Engineer: The target is a YciI family protein from Bacteroidota, possibly a single domain of it: MKQYLLLLKGKKELDYSPEQLQKRLEEYRTWVTTIEEHYVADNRLERIGAHISQKNEITTDGPFLEAKEIIAGFIIIKATNLDEAVTISNSSPLLNYFEIYVRPMVPND

The starting binder is an antibody Fv: VH: QVQLVQSGAEMKKPGASVKVSCKASGYTFTDYLIHWVRQAPGQGLEWMGWIYPYDGKTNYAQKFQDWVTMTRDTSINTAYMELRLRSDDTAVYYCAREGNSQRDSLFNDWGQGTLVTVSS VL: DIQMTQSPSFLSASVGDRVTITCRASQGISKRLAWYQQKPGKAPKLLIYAASKLQRGVPSRFGGSGSGTEFTLTISSLQPEDFATYYCQQRRNGRYTFGPGTKVEIK

The two are predicted to dock like this:
């Protein structure tokens, strides 16, 4: 099976209550159980980061100074083709919080 | 505060079906798996399967694949287990919510159990 | 589905005894194993998850160990309230199997 990167794009405007974060994590973990045979890896990403648009053009104010959206995390899944990867991704409750970009991964040697 | 309240005991004949309900409260129903587990008199626990209330996806133990149907109604926070009964299906049927602390299995919240008796 | 066995099926012990129960999986399950306690007429109660992690509110005399295919539950000093049936449970690839149980009775 081929690997697919799921990029989670969400709003910079974060609801940071411990309850809401815990709720999202629990929803995510439950969903991963339902697709465990396809699951490879994931990580949440911190809100702080940098954007380098070209040499010496660096923006470090949170995810993006003017942006209303951030890359909140990624998931790697395996699937037989892009259509299956999209079907798996479309079943996710993460769509209540994020947009998901599904990108086929090129194998490393 | 999490509560799972199951429907009452049933008496059935072989060949009939039974539908046991499990009403959830105290948490967001769509966020957690509901499992069904049975226990025949004097016997051990037997996992039957789970339902994901978010979208209704199910996963059944191989033994029950052709015999059980799990459904849910998210408008009333209720999961259902329907089983086509054979003479050896007398058991207490439990629903359980899978708690989730780090993707580990946690059947920490259980219903009170529903006795289904199958007699000829 | 993965098969689980437990040994012993039954044991008789006295208050204060150290009790060890073994659970074996037919395939490797890493640390995806839980232990439950069940008293007659009651739903099971979770004791241990992830093979060795103590569920909140469970007394420290309970301990779990193991990885792969072989796992143990230990009760370091058996108490009157510990006479019950104990089940292991595996979870791999979103599928679950209970062991057949070990009944612990008072000697």
């Amino acid at each position: 099976m081929k690997q697919y990167l799921l990029l989670l794009k969400g709003k910079k405007e974060l609801d940071y209550s411990p309850e809401q974060l815990q709720k999202r994590l629990e929803e995510y973990r439950t969903w991963v159980t339902t697709i465990e045979e396809h699951y490879v890896a994931d990580n949440r990403l911190e809100r702080i980061g940098a954007h380098i648009s070209q040499k010496n053009e660096i923006t470090t104010d949170g995810p993006f100074l003017e942006a209303k959206e951030i890359i909140a995390g990624f998931i790697i899944i395996k699937a037989t083709n892009l259509d299956e990867a999209v079907t798996i991704s479309n079943s996710s409750p993460l769509l209540n919080y994020f947009e998901i970009y599904v990108r086929p991964m090129v194998p490393n040697d | 505060q999490v509560q799972l309240v199951q429907s009452g005991a049933e008496m059935k004949k072989p060949g009939a079906s039974v539908k046991v309900s499990c009403k959830a409260s105290g948490y967001t129903f769509t966020d957690y798996l509901i499992h069904w587990v049975r226990q025949a008199p004097g016997q051990g626990l037997e996992w039957m399967g789970w339902i994901y209330p978010y979208d209704g996806k199910t996963n059944y133990a191989q033994k029950f694949q052709d015999w059980v149907t799990m459904t849910r109604d998210t408008s009333i926070n209720t999961a259902y287990m329907e089983l086509r009964l054979r003479s050896d299906d007398t058991a207490v049927y439990y629903c359980a919510r899978e708690g989730n602390s780090q993707r580990d299995s946690l059947f920490n919240d259980w219903g009170q159990g529903t006795l289904v008796t199958v007699s000829s | 589905d993965i098969q689980m066995t437990q040994s012993p099926s039954f044991l008789s012990a006295s208050v204060g005894d150290r009790v060890t129960i073994t659970c074996r999986a037919s395939q490797g399950i890493s640390k995806r194993l839980a232990w439950y306690q069940q008293k007659p007429g009651k739903a099971p109660k979770l004791l241990i998850y992830a093979a060795s992690k103590l569920q909140r509110g469970v007394p420290s005399r309970f301990g779990g160990s193991g990885s792969g295919t072989e796992f143990t539950l230990t009760i370091s000093s058996l108490q009157p309230e510990d006479f019950a049936t104990y089940y292991c449970q595996q979870r791999r690839n979103g599928r679950y199997t209970f062991g057949p149980g070990t009944k612990v009775e008072i000697k």

Where does it sit?

Analyst: Mainly along the target helix carrying E26, E27, R29, T30, T33, T34 and E36. The heavy chain (HC) covers most of it and also reaches target Y39 and P93, while the light chain (LC) gathers around E36. Numbering is sequential along each chain. All structures and binding outcomes here are computer predictions, not measurements.

Engineer: Is complex formation favoured or disfavoured by LC R32K?

Analyst: Neither, the model predicts. Lysine keeps arginine's salt bridge from CDR-L1 to target E36, so either positive side chain seems to serve. The starting design stays.

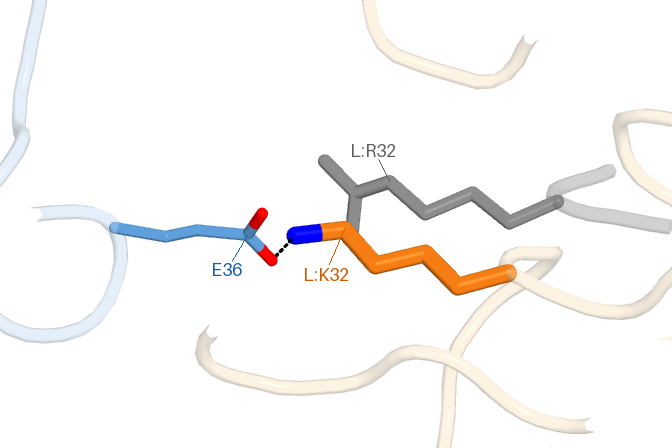
LC R32K beside target E36, with the old side chain gray, the new one orange and target residues blue. Here and below, any dashes link polar atoms that lie close in one sampled model; the text counts only contacts that most of the models share.

Engineer: Does HC S105P tend to improve or spoil binding?

Analyst: It is predicted to spoil it badly. This CDR-H3 serine has no steady target contact, yet the proline mutant cannot be placed with confidence. Proline restricts the backbone and may distort the loop, but the contacts offer no explanation.

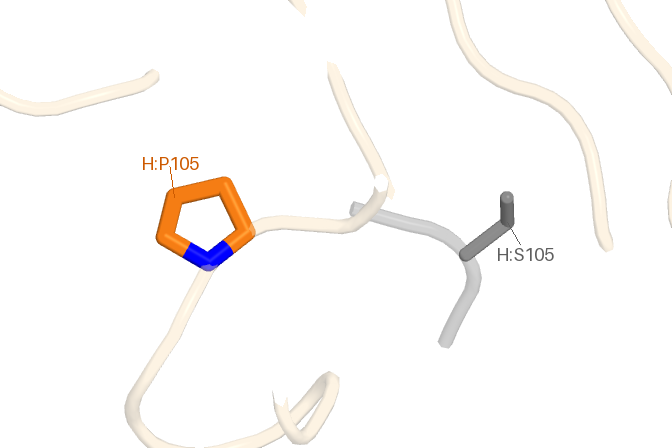
HC S105P laid onto the earlier design's pose, with no target residue near enough to draw.

Engineer: What's the effect of HC E98Q+S105P?

Analyst: Positive, as modelled. In CDR-H3, E98 only grazes target T33, whereas Q98 packs against it and forms a hydrogen bond. P105 brushes T33, and HC Y32 loses its hydrogen bond to target E26. Since the proline alone fares badly, Q98 makes the difference in its presence, perhaps because a neutral amide suits this spot better than a charge. This pair becomes the best design so far.

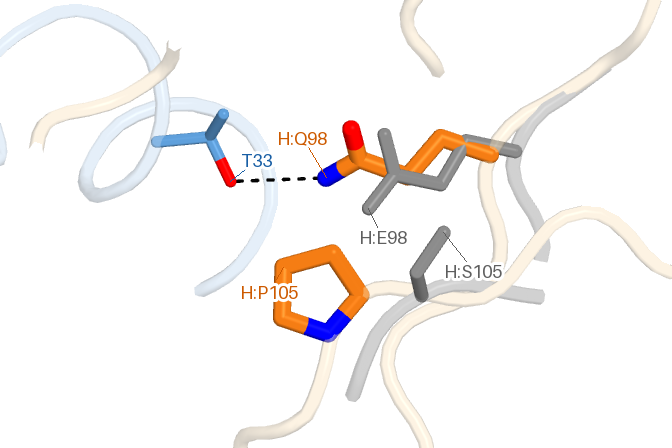
HC E98Q+S105P beside target T33.

Engineer: Does LC Y96D retain less affinity than the best design so far?

Analyst: Yes, far less is predicted. The CDR-L3 tyrosine makes only glancing contact with target T33, but aspartate leaves no reliable pose. The ring may support the surrounding loops, or the new charge may be unwelcome near an acidic helix.

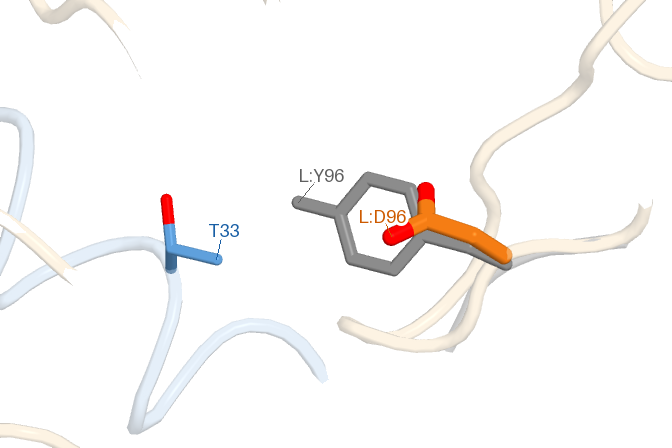
LC Y96D beside target T33.

Engineer: If HC Q102G + LC R32K were the only difference, would binding remain the same?

Analyst: No, it is expected to increase. HC position 102, in CDR-H3, skims target R29 before and after, and LC K32 keeps the E36 salt bridge. HC P105 now packs against target T33 as HC Q98 and L33 stop doing so, with L33 shifting to T34. R32K was neutral earlier, which hints that glycine lets the loop settle, though it is never tested alone. Both substitutions carry forward.

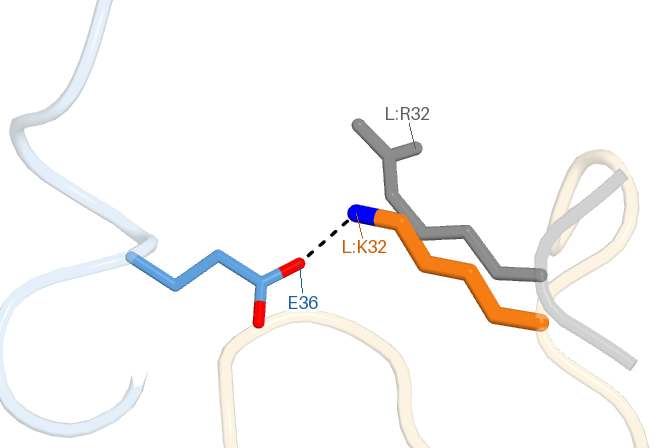
LC R32K beside target E36.

Engineer: Is complex formation favoured by HC W50Y+Q98T?

Analyst: It is strongly disfavoured in the model. In CDR-H2, tyrosine still rests on target T34, as tryptophan does, but T98 loses the hydrogen bond to T33. Threonine may be too short, though the smaller ring at 50 could also cost something.

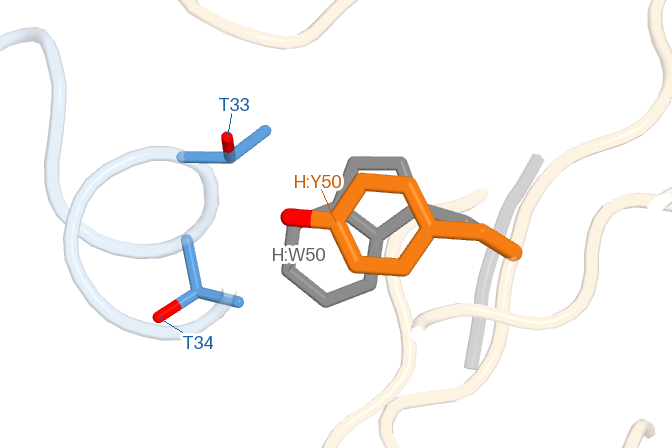
HC W50Y, with target T33 and T34.

Engineer: Does HC D31T improve or spoil binding?

Analyst: The prediction is that it improves it. The CDR-H1 aspartate forms a salt bridge with target K23 but lies close to the negative E27. Threonine gives up that bridge, packs against E26 and E27, and keeps the backbone hydrogen bond to T30. Relief from repulsion and the added packing apparently outweigh the lost ion pair. This is now the best design so far.

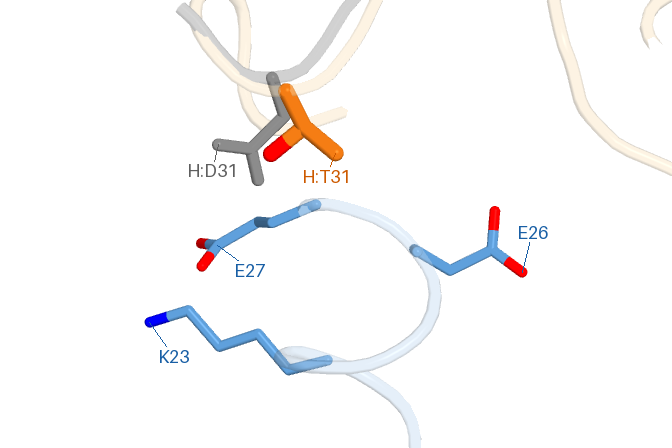
HC D31T among target K23, E26 and E27.

Engineer: And the effect of HC Y54D + LC G94L?

Analyst: Strongly negative, by prediction. HC Y54, in CDR-H2, lies against target P93 and hydrogen bonds to N96, and aspartate does neither. LC L94 gains packing on target T33, but HC Y52 loses target W31 and HC K57 loses its bond to the T34 backbone. The missing ring is a plausible cause, although leucine could also displace its neighbours.

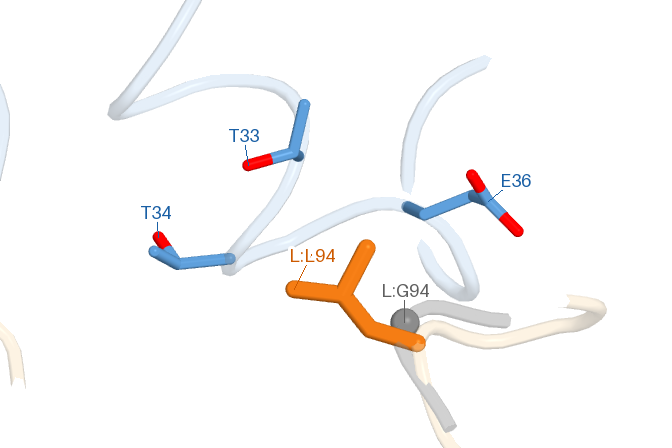
LC G94L beside target T33, T34 and E36.

Engineer: Does HC Q98H+N100T retain less affinity?

Analyst: Yes, the computed affinity is lower. H98 packs against target T33 without glutamine's hydrogen bond. N100, also in CDR-H3, bonds to target E26 and T30, while T100 only grazes E26 and R29. Both amides seem well matched to this polar surface, but their contributions cannot be separated.

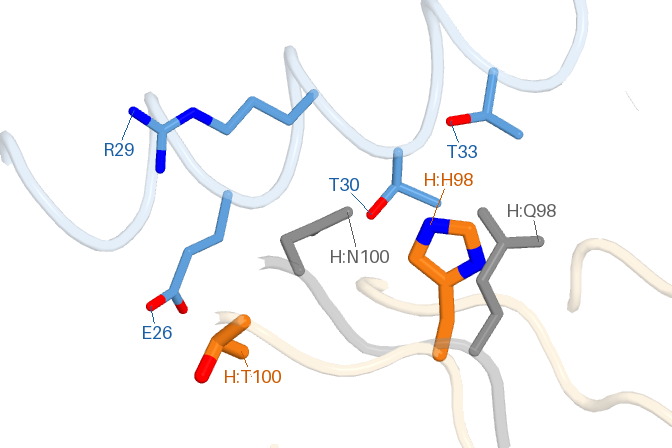
HC Q98H+N100T with target E26, R29, T30 and T33.

Engineer: With HC L33F as the only difference, would binding remain the same?

Analyst: No, it is predicted to fall sharply. This CDR-H1 leucine fits against target T30 and T34, and phenylalanine yields no dependable pose. The larger, rigid ring probably lacks room against the helix.

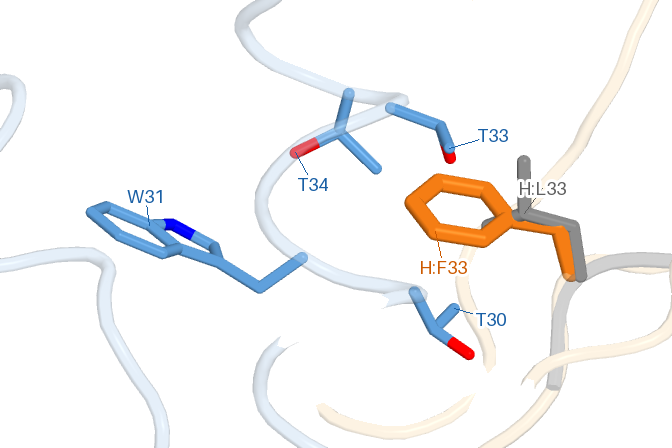
HC L33F laid onto the earlier design's pose, with target T30, W31, T33 and T34.

Engineer: Is complex formation favoured or disfavoured by LC Q55H?

Analyst: Neither, as computed. This CDR-L2 position has no lasting target contact with either side chain, so Q55 stays.

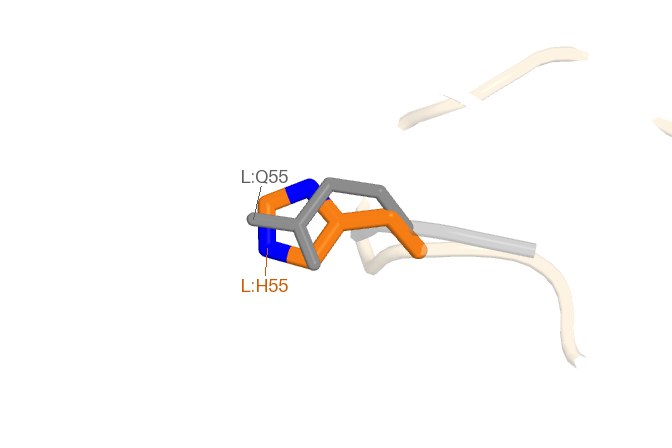
LC Q55H, with no target residue near enough to draw.

Engineer: Does LC N93H tend to improve or spoil binding?

Analyst: It seems to do neither in the model. The CDR-L3 asparagine packs against target E37 and makes a backbone hydrogen bond to E36. Histidine only brushes both, suggesting that these contacts add little. N93 stays.

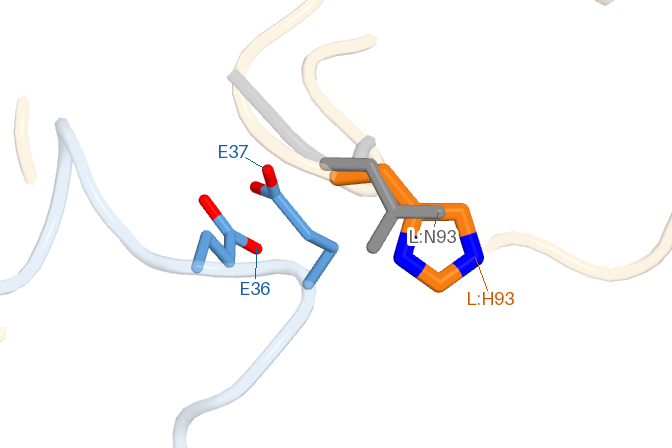
LC N93H beside target E36 and E37.

Engineer: What's the effect of HC N100D+P105F?

Analyst: The predicted effect is strongly negative. D100 gains a salt bridge with target R29, but loses the hydrogen bonds to E26 and T30 and puts a negative charge beside E26. F105 packs against R29 and T30, where proline lay against T33. Repulsion, added bulk or both may outweigh the new contacts.

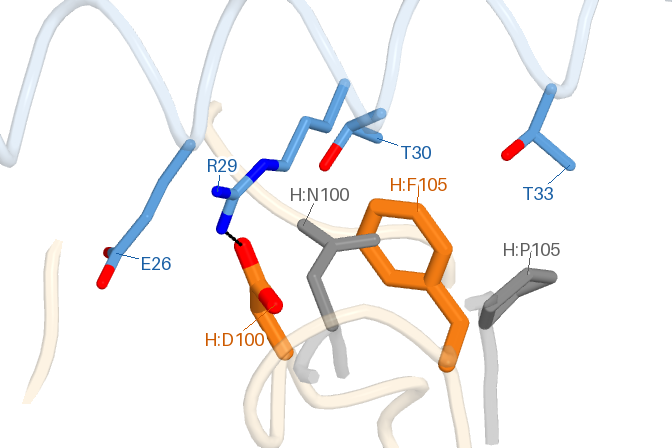
HC N100D+P105F with target E26, R29, T30 and T33.

Engineer: Does HC Y52T+Y54G retain less affinity?

Analyst: Yes, much less is expected. Y52 spans target T30, W31 and T34, whereas threonine scarcely reaches T34. Glycine at 54 abandons target P93 and N96. Hydrogen bonds from HC Y32 to target E26 and HC N100 to T30 also disappear. The two CDR-H2 rings probably supply a broad surface that small residues cannot replace.

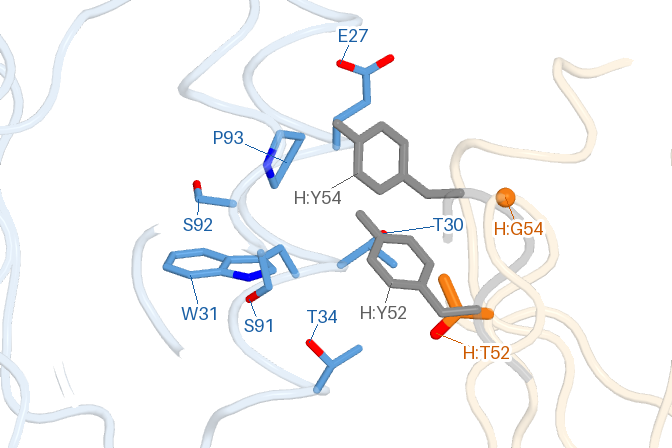
HC Y52T+Y54G with target E27, T30, W31, T34 and S91 to P93.

Engineer: With LC G94K alone, would binding remain the same?

Analyst: Yes, about the same is predicted. Glycine hardly meets target T33 and E36. Lysine adds a salt bridge to E37, packing on T34 and E37, and hydrogen bonds involving backbone at T34 and E36, while LC N93 loses its E37 packing. The contacts don't explain the lack of gain, though immobilising and desolvating a lysine has a cost. G94 stays.

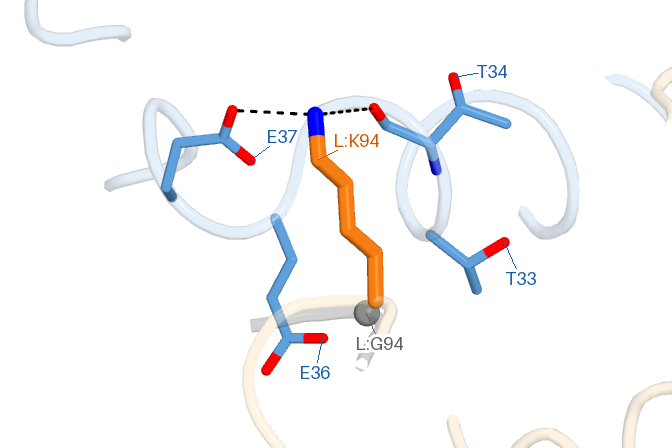
LC G94K among target T33, T34, E36 and E37.

Engineer: Is complex formation favoured by HC Q98G + LC K32F?

Analyst: It is heavily disfavoured in the prediction. HC G98 loses the hydrogen bond to target T33, and LC F32 loses the salt bridge to E36. Neither makes a steady contact in exchange, and either loss could be responsible.

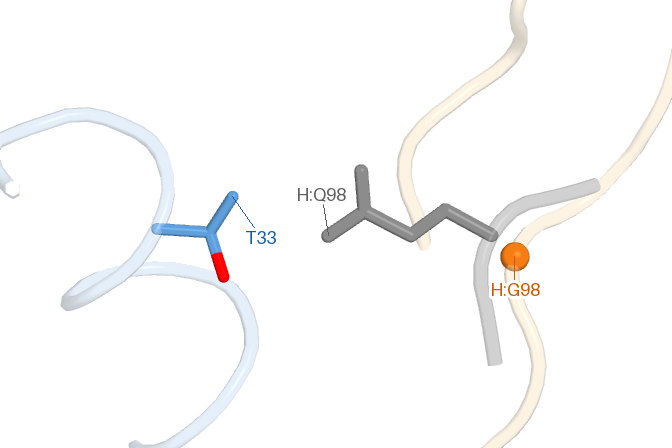
HC Q98G beside target T33.

Engineer: Does HC Y32E + LC N93D improve or spoil binding?

Analyst: It spoils modelled binding severely. HC Y32, in CDR-H1, packs against target E26 and hydrogen bonds to it. Glutamate bonds to T30 instead and brings its own negative charge near E26. LC D93 loses the backbone bond to target E36 and only skims E37. Both add acid beside acid, so repulsion is a likely contributor.

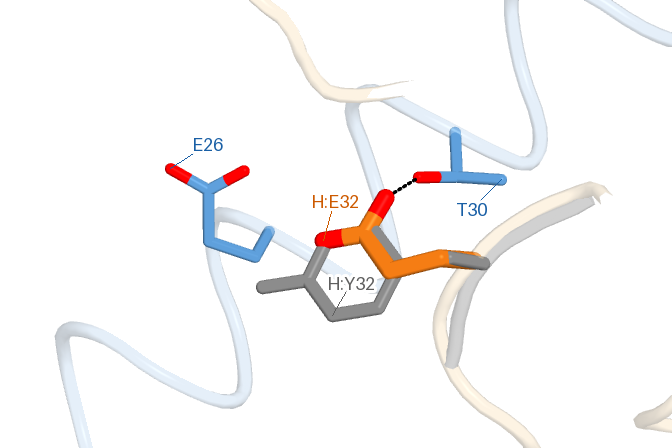
HC Y32E beside target E26 and T30.

Engineer: What's the effect of HC Y54W+P105G?

Analyst: Strongly negative, as computed. Tryptophan keeps the packing on target P93 but loses tyrosine's hydrogen bond to N96. Glycine gives up proline's contact with T33 and may loosen CDR-H3. Neither substitution is isolated.

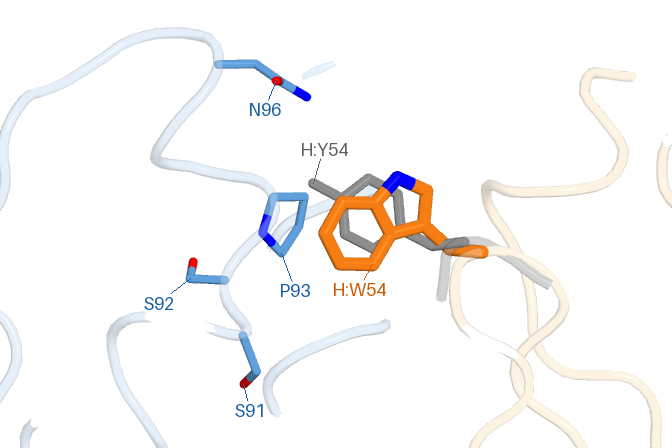
HC Y54W beside target S91, S92, P93 and N96.

Engineer: Which design is best overall?

Analyst: The one with HC D31T+E98Q+Q102G+S105P and LC R32K. It has a confidently modelled interface and is predicted to bind far better than the start: VH: QVQLVQSGAEMKKPGASVKVSCKASGYTFTTYLIHWVRQAPGQGLEWMGWIYPYDGKTNYAQKFQDWVTMTRDTSINTAYMELRLRSDDTAVYYCARQGNSGRDPLFNDWGQGTLVTVSS VL: DIQMTQSPSFLSASVGDRVTITCRASQGISKKLAWYQQKPGKAPKLLIYAASKLQRGVPSRFGGSGSGTEFTLTISSLQPEDFATYYCQQRRNGRYTFGPGTKVEIK

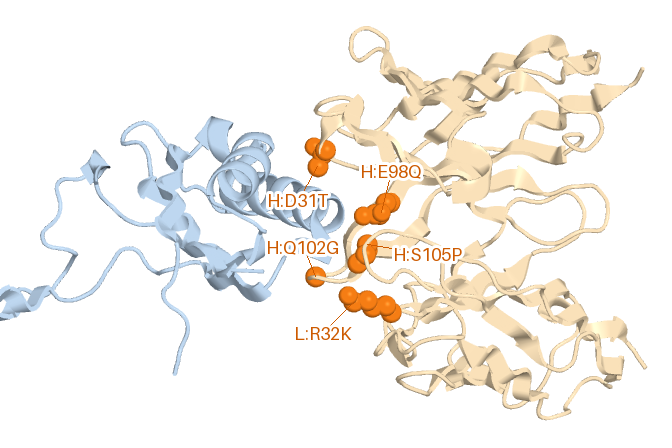
The whole final complex, with the target pale blue, the binder pale orange and side chains that differ from the start as orange spheres.

Engineer: What does this target want from a binder?

Analyst: The predictions favour neutral, hydrogen-bonding side chains along the helix: HC T31 beside target E26 and E27, HC Y32 at E26, HC N100 at E26 and T30, and HC Q98 at T33. They favour HC P105 when Q98 accompanies it, and possibly glycine at HC 102.

Packing comes from leucine at HC 33 and the rings of HC W50 and Y52 around target T30, W31 and T34, with HC Y54 reaching P93 and N96. Positive side chains at LC 32 and 91 meet target E36, and HC R103 reaches Y39 and D42, although LC 91 and HC 103 are never varied.

The predictions argue against adding acids near the target's glutamates, putting a bulky ring at HC 33, trimming the CDR-H2 rings or replacing LC Y96 with aspartate. Much of that evidence comes from paired substitutions, so it is less certain for individual positions. A salt bridge alone is a poor guide here: removing one at HC 31 improves predicted binding, while adding one at LC 94 leaves it about the same.